The binder covers a patch on an RNA methyltransferase from Stygiolobus, where a helix bearing both hydrophobic and charged side chains lies beside a strand and neighbouring loops. The binder is a helical miniprotein of 66 residues. All structures and outcomes here are computed, with each effect judged by comparing predicted interfaces rather than by experiment.

Target sequence: MVNPVLLVTARKNKENKCIIEIMNRILIRDINVKIEEVVKNVFLVYSSLSPMKAYGLLFSARPSCIAKVYPIHFMIPSTQEEEIIRKTIENAKKIVKTSFYVDCHKRGIEVNCRQIEIGIGLGLKGYAKVNFKKPDFVVVINVIPNIATVSYVKNTFG

Starting binder: GLSEDLLSILSFLREYARENPGMSKEEKEEAMEYTRYYIEFKAGRDISPEELEEFYRNLYEIFMGN

Computed backbone of the complex, before any changes:
Amino acid sequence: MVNPVLLVTARKNKENKCIIEIMNRILIRDINVKIEEVVKNVFLVYSSLSPMKAYGLLFSARPSCIAKVYPIHFMIPSTQEEEIIRKTIENAKKIVKTSFYVDCHKRGIEVNCRQIEIGIGLGLKGYAKVNFKKPDFVVVINVIPNIATVSYVKNTFG
Amino acid sequence: GLSEDLLSILSFLREYARENPGMSKEEKEEAMEYTRYYIEFKAGRDISPEELEEFYRNLYEIFMGN
Repeated sequence: MVNPVLLVTARKNKENKCIIEIMNRILIRDINVKIEEVVKNVFLVYSSLSPMKAYGLLFSARPSCIAKVYPIHFMIPSTQEEEIIRKTIENAKKIVKTSFYVDCHKRGIEVNCRQIEIGIGLGLKGYAKVNFKKPDFVVVINVIPNIATVSYVKNTFG
Repeated sequence: GLSEDLLSILSFLREYARENPGMSKEEKEEAMEYTRYYIEFKAGRDISPEELEEFYRNLYEIFMGN
């Protein structure tokens, strides 16, 4: 079974071109790559590669169609704010030990991102310190239909 | 009055406080401080001084109980 390793957003009106270009980049290392458009301009990439290896392939020769690329370090099979908050806290305690802030994006679905951002920040109190200016990590939440993805971005350009 | 966004945040914080009744005074103060920091940084510059004052008054009531 192959898990999604990247969430990718396409630039306006570039959806079909983006699927082909992402495929071609990942095929260099994984001939079994699969891409699913989950909402308009938002793709999940399924691969046996680790999230960071797949991310590196796209980042190093970034297709012009791509707006954003997020490595998926953790996936939550729910769009309920309480579940996203709870499961992200449990996973993030293993990763984020220094400074962070949370950045939530809703993609083709209604969800209360402010509650998610506040709830996760409150739940990591005592484990890590919130820093909006120079965090060691940004905890990025992308909420799409049926799932939420969690990405731990270690550098501002990472 | 408060925007729907700020009202939903207060509703969430009321539930948070209800679910964590054993917080020390210091823990309550830390939660309030984080919330103020979040609002000032992430909620942006579109919140009026009157809205902020009302939000902070409600925040204090939630955690300190007056």

At the start, the binder's first helix lays Ile9, Phe12 and Tyr16 along the target helix that runs from Arg114 to Leu122. Its second helix brings Tyr34, Tyr37, Tyr38, Phe41 and Lys42 to the area around the target's Glu117 and Phe132. Throughout, residues numbered above 80 belong to the target and lower numbers to the binder. Each variant is made from the incumbent, the best design so far, and compared with it.

What does I9E do in the binder's first helix?

Prediction: The variant ranks worse. Like isoleucine, the glutamate lies against the target's Arg114 and Ile118, and it adds a salt bridge to Arg114, while the binder's Ser8 loses its hydrogen bond to Asn112. Placing a charge beside hydrophobic Ile118 may cost more than the bridge repays.

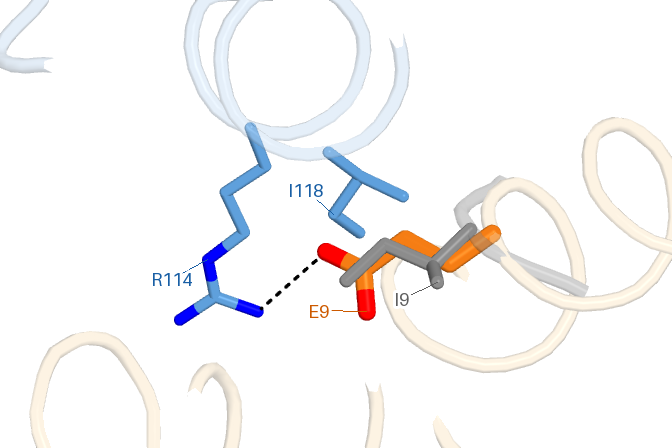
I9E beside Arg114 and Ile118, with the old side chain in gray, the new one in orange and target residues in blue. Here and below, any dashes link polar atoms that lie close in one sampled model; a bond that most other predictions lack is treated as absent in the text.

How does Y34F, in the second helix, fare?

Prediction: It is expected to enhance affinity and becomes the incumbent. The ring keeps its contacts with the target's Ile118, Gly121, Leu122 and Val130 but gives up a hydrogen bond to the Glu117 backbone. This largely nonpolar patch apparently does better without a hydroxyl, which must shed water to enter it.

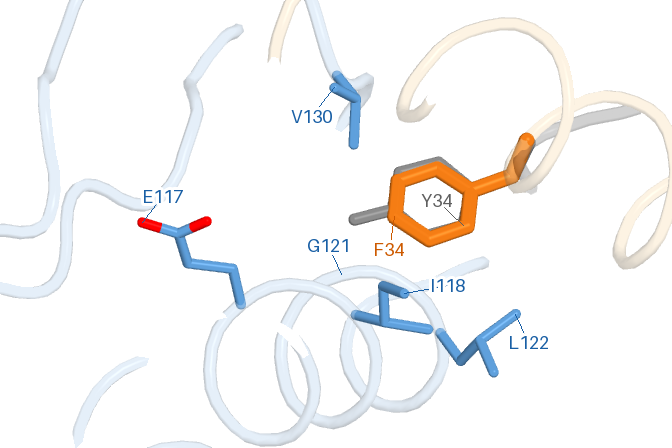
Y34F with target Glu117, Ile118, Gly121, Leu122 and Val130.

What follows from Y37E, one helical turn along?

Prediction: The ranking is essentially unchanged, and the incumbent stays. Tyrosine rests on the target loop at Val130, Asn131 and Phe132 and hydrogen-bonds to the Phe132 backbone. Glutamate touches only Phe132, but the binder's Phe34 now reaches that residue too, perhaps compensating.

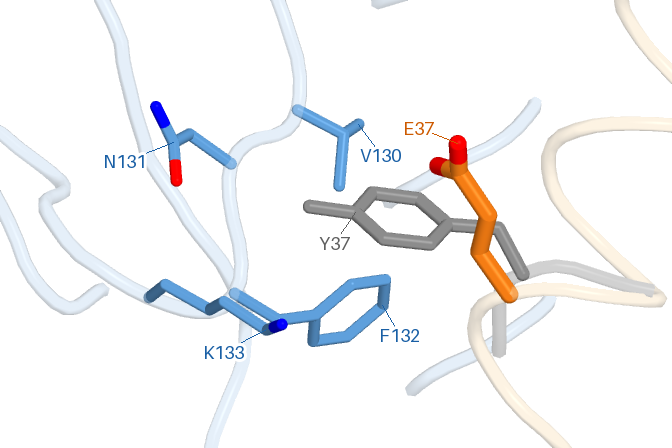
Y37E by the target loop from Val130 to Lys133.

What about F12M/E27D, with a mutation in each of these helices?

Prediction: The variant ranks level with the incumbent and is not kept. Methionine preserves the phenylalanine's contacts with Gln115, Ile118 and Gly119 but misses Ile85. Asp27 trades a backbone hydrogen bond with Lys125 for a salt bridge. The effects could be small, or they could cancel.

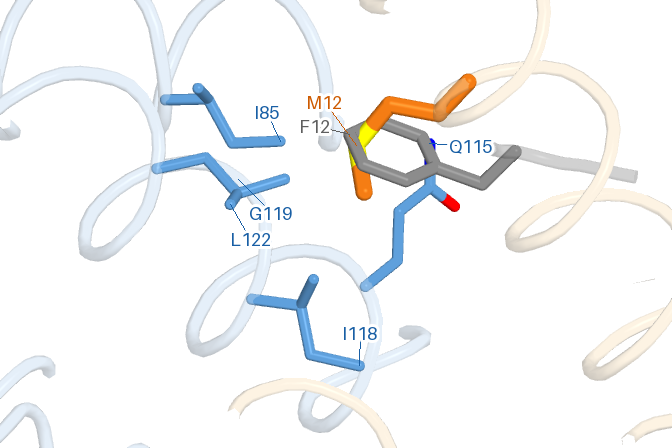
F12M among target Ile85, Gln115, Ile118, Gly119 and Leu122.

How does the second helix respond to E33A/Y38N?

Prediction: The pair is expected to reduce affinity. Position 33 has no lasting target contact either way. Tyr38, however, hydrogen-bonds to Arg114 and Glu117 and lies against Ile118 and Phe132, whereas the shorter asparagine reaches only Ile118. That loss is the likelier cause, though it is not tested alone.

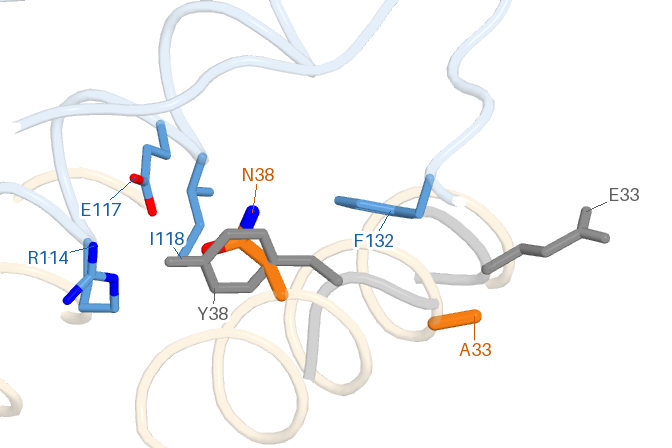
Y38N/E33A with target Arg114, Glu117, Ile118 and Phe132.

Where does E30L/Y37F/Y38F leave the design?

Prediction: It ranks far worse. Leu30 still touches Lys125 but cannot complement its charge. Phe37 keeps only Phe132, losing the hydrogen bond to its backbone, and Phe38 retains the tyrosine's packing without the bonds to Arg114 and Glu117. These polar partners probably suit a hydroxyl, but the blame cannot be divided among the mutations.

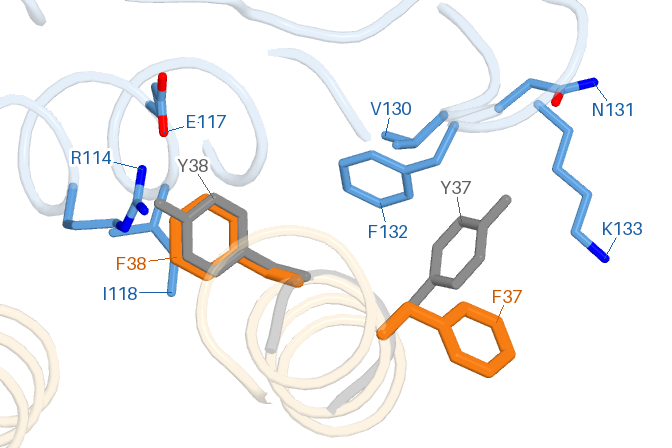
Y38F/Y37F near target Arg114, Glu117, Ile118, Val130 and Phe132.

What happens with K42Y, further along the same helix?

Prediction: A large reduction in affinity is expected. Lys42 forms salt bridges with the target's Asp103 and Glu117 and touches Phe132, while tyrosine merely leans on Arg114 and Glu117. Since this mutation comes alone, it is good evidence that the acidic pair favors a positive partner.

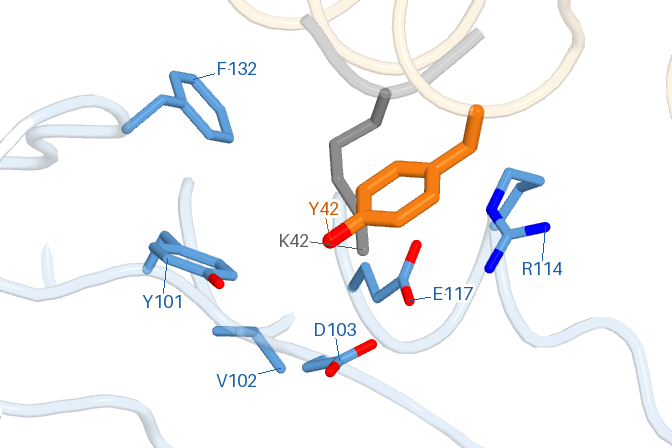
K42Y with target Asp103, Arg114, Glu117 and Phe132.

What comes of E15R/T35V/Y56F, spread across three helices?

Prediction: The variant ranks better and takes over as incumbent, with all three mutations carried forward. None of the old side chains holds a steady target contact. Arg15 now forms a salt bridge with Glu82, Val35 grazes hydrophobic Ile118 and Leu122, and Phe56 stays off the interface. The new charge pair is a plausible explanation, but no variant isolates it.

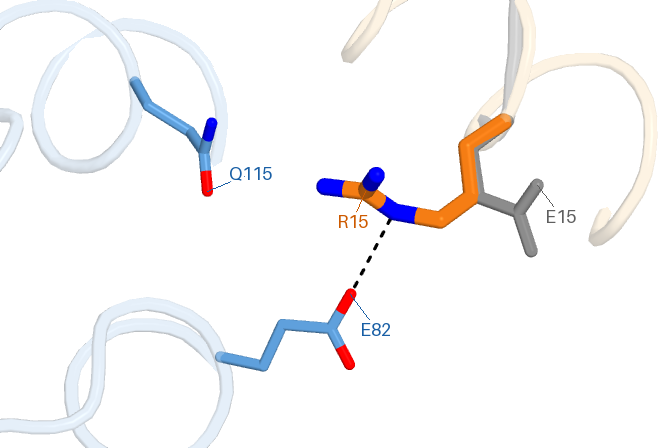
E15R near target Glu82 and Gln115.

How does Y16I/Y38F/F41A compare?

Prediction: It ranks worse. Ile16 loses the tyrosine's contact with Leu122, and Phe38 loses both Arg114 and the hydrogen bond to Glu117. Ala41 still touches Phe132, though with less surface to offer than a ring. Any of these could contribute.

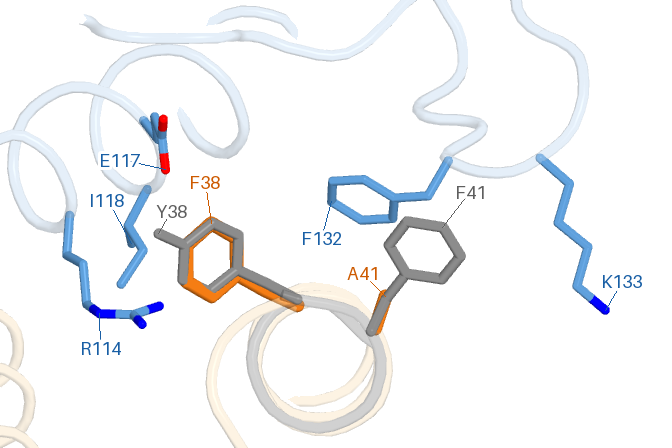
Y38F/F41A with target Arg114, Glu117, Ile118, Phe132 and Lys133.

What is the effect of I9L/F41N/A43E?

Prediction: Affinity is expected to fall. Leu9 keeps Arg114 and Ile118, Asn41 keeps Phe132, and Glu43 turns a glancing contact with Arg114 into a salt bridge. Meanwhile the binder's Asp5 loses its own bridge to Arg114, and Phe12 slips off Ile118. The new bridge may only replace the old one while packing suffers.

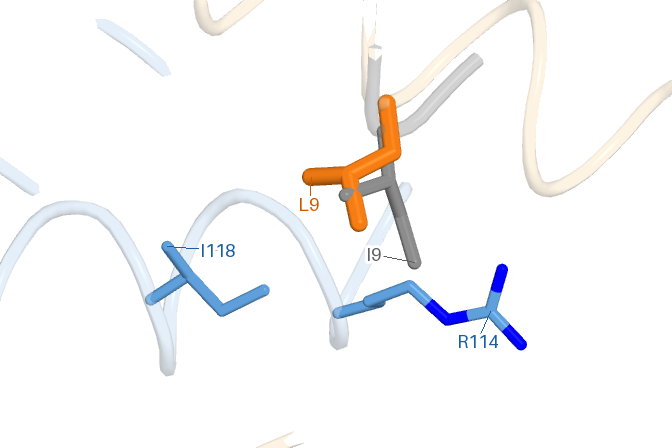
I9L against target Arg114 and Ile118.

How do Y37F/K42Y behave together?

Prediction: This variant ranks far below the incumbent. Phe37 loses Val130 and the hydrogen bond to the Phe132 backbone. Tyr42 gives up the salt bridges to Asp103 and Glu117 and only brushes Tyr101 and Arg114. Given the result for K42Y alone, the missing lysine could account for much of the drop.

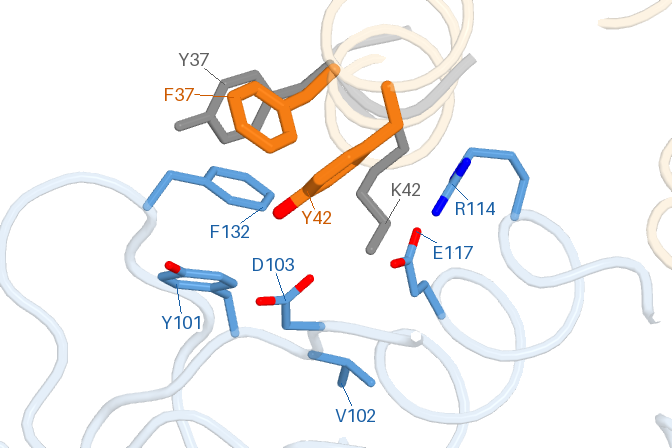
K42Y/Y37F near target Tyr101, Asp103, Arg114, Glu117 and Phe132, with the old binder laid onto the new pose.

What does exchanging acidic side chains in D5E/E27D do?

Prediction: Little change in affinity is expected, and the incumbent stands. Glu5 keeps the aspartate's salt bridge to Arg114 and adds some packing there, while position 27 only skims Lys125 in either form. Side-chain length seems to matter little at these positions.

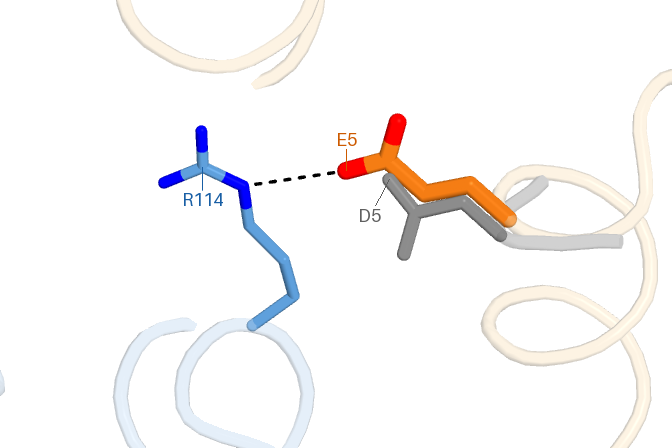
D5E beside target Arg114.

And how does E27K/F41I turn out?

Prediction: The pair ranks worse. Lys27 loses the faint contact with Lys125, possibly through repulsion, while Ile41 touches Phe132 as the phenylalanine does. Elsewhere, the binder's Glu30 stops packing against Lys125, Tyr37 leaves Val130, and Lys42 loses its bridge to Asp103. The cost may come from this wider loosening.

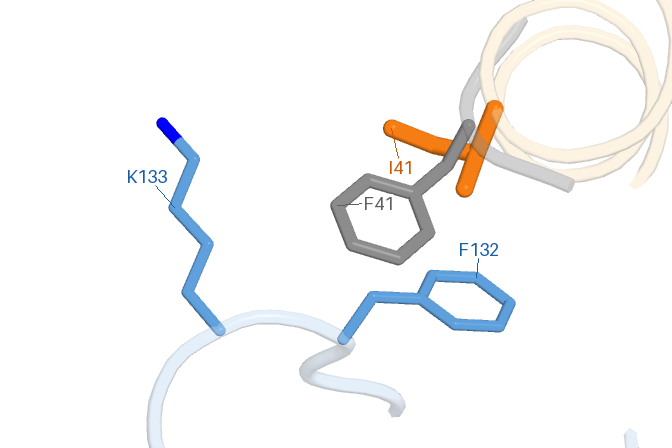
F41I by target Phe132 and Lys133.

What results from F12Y/E30D/Y38N?

Prediction: The combination is expected to reduce affinity. Tyr12 gains Glu82 but leaves Ile118, and the shorter Asp30 loses the salt bridge to Lys125. Asn38 again reaches only Ile118, giving up Arg114, Glu117 and Phe132. Each mutation sacrifices something, so none can be singled out.

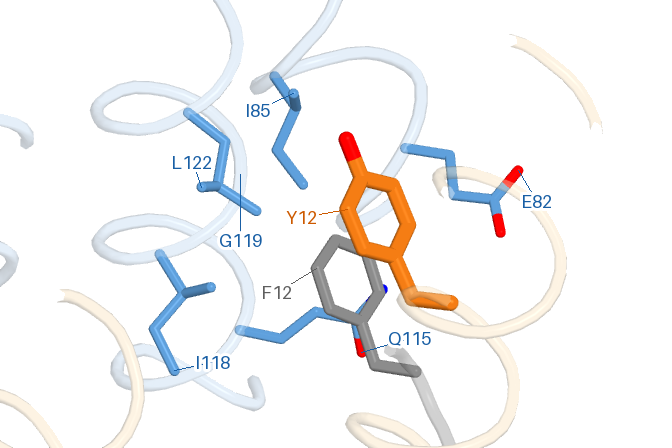
F12Y among target Glu82, Ile85, Gln115, Ile118 and Gly119.

What happens when F34I/F41I replaces two rings in the second helix?

Prediction: The variant ranks better and becomes the incumbent. Ile34 keeps Leu122 and Val130 and trades Ile118 and Gly121 for Lys125, while Ile41 no longer holds Phe132. In the first helix, Asp5 moves from Arg114 to Asn112, which Ile9 also reaches. Smaller side chains may let the binder settle differently, but the contacts do not clearly explain the gain. F41I also appears in a variant that ranks worse, so its own effect is uncertain.

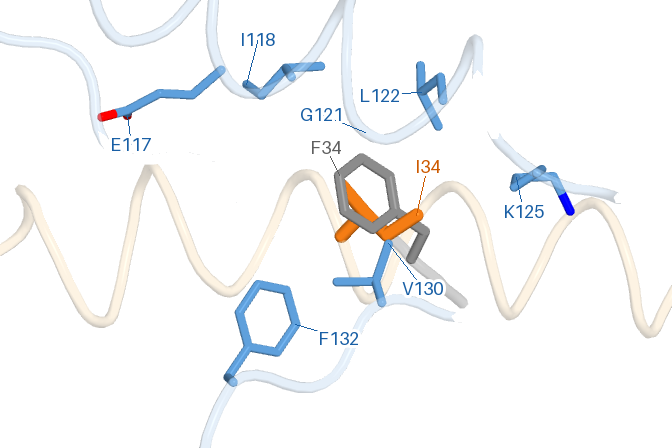
F34I with target Ile118, Gly121, Leu122, Lys125 and Val130.

How does D5E/I34Y/Y38E fare?

Prediction: It ranks worse, so the incumbent remains. Glu5 keeps the aspartate's contacts with Asn112, and Tyr34 spreads more widely than isoleucine, restoring the hydrogen bond to the Glu117 backbone. Glu38 bridges to Arg114 but loses the tyrosine's hydrogen bond to the Val102 backbone and its contact with Phe132. It also sits close to the like-charged Glu117, and Lys42 loses its bridge to Asp103. Disturbing this charged cluster is a plausible cause.

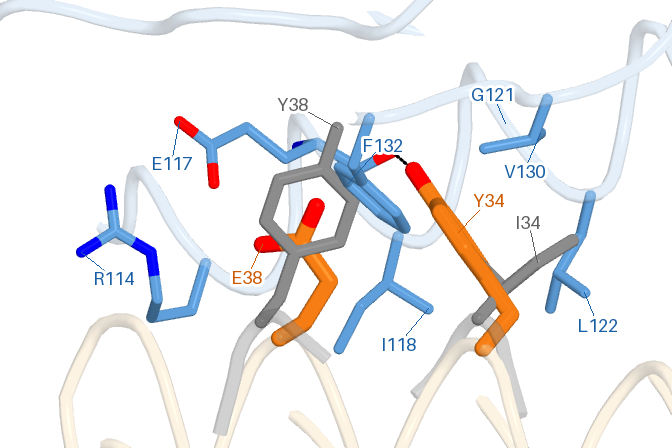
I34Y/Y38E with target Arg114, Glu117, Ile118, Leu122, Val130 and Phe132.

The best design overall carries E15R/Y34I/T35V/F41I/Y56F. It ranks far better than the start, and its interface is predicted with confidence.

Final binder: GLSEDLLSILSFLRRYARENPGMSKEEKEEAMEIVRYYIEIKAGRDISPEELEEFFRNLYEIFMGN

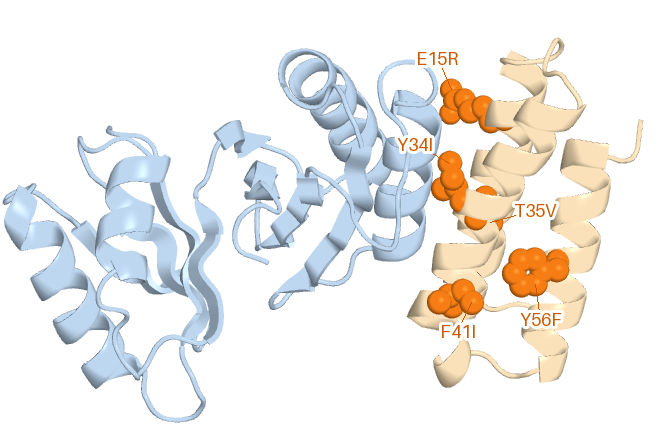
The whole final complex, with the target in pale blue, the binder in pale orange and side chains that differ from the start as orange spheres.

On this target, the predictions favor nonpolar side chains along the helix, with matched charges around them. The binder's Ile9 lies by Arg114 and Gln115, Phe12 covers Ile85 and Gly119, and Tyr16 meets Leu122. Position 34 suits a hydrophobic residue without a hydroxyl against Leu122 and Val130, with Val35 and Ile39 covering Ile118.

The clearest preference is for lysine at 42, facing the target's Asp103 and Glu117. Beside it, tyrosine at 38 supplies both packing and a hydrogen bond, and every variant replacing it ranks worse, although always with other mutations present. The best design also pairs Arg15 with Glu82 and Glu30 with Lys125. Positions 5 and 37 look more tolerant, and position 41 need not touch the target.

The predictions argue against glutamate at 9, tyrosine at 42 and, less certainly, a short or acidic side chain at 38. They also give little reason to chase extra salt bridges to Arg114, since the variants that gain them at 9, 38 or 43 all rank worse.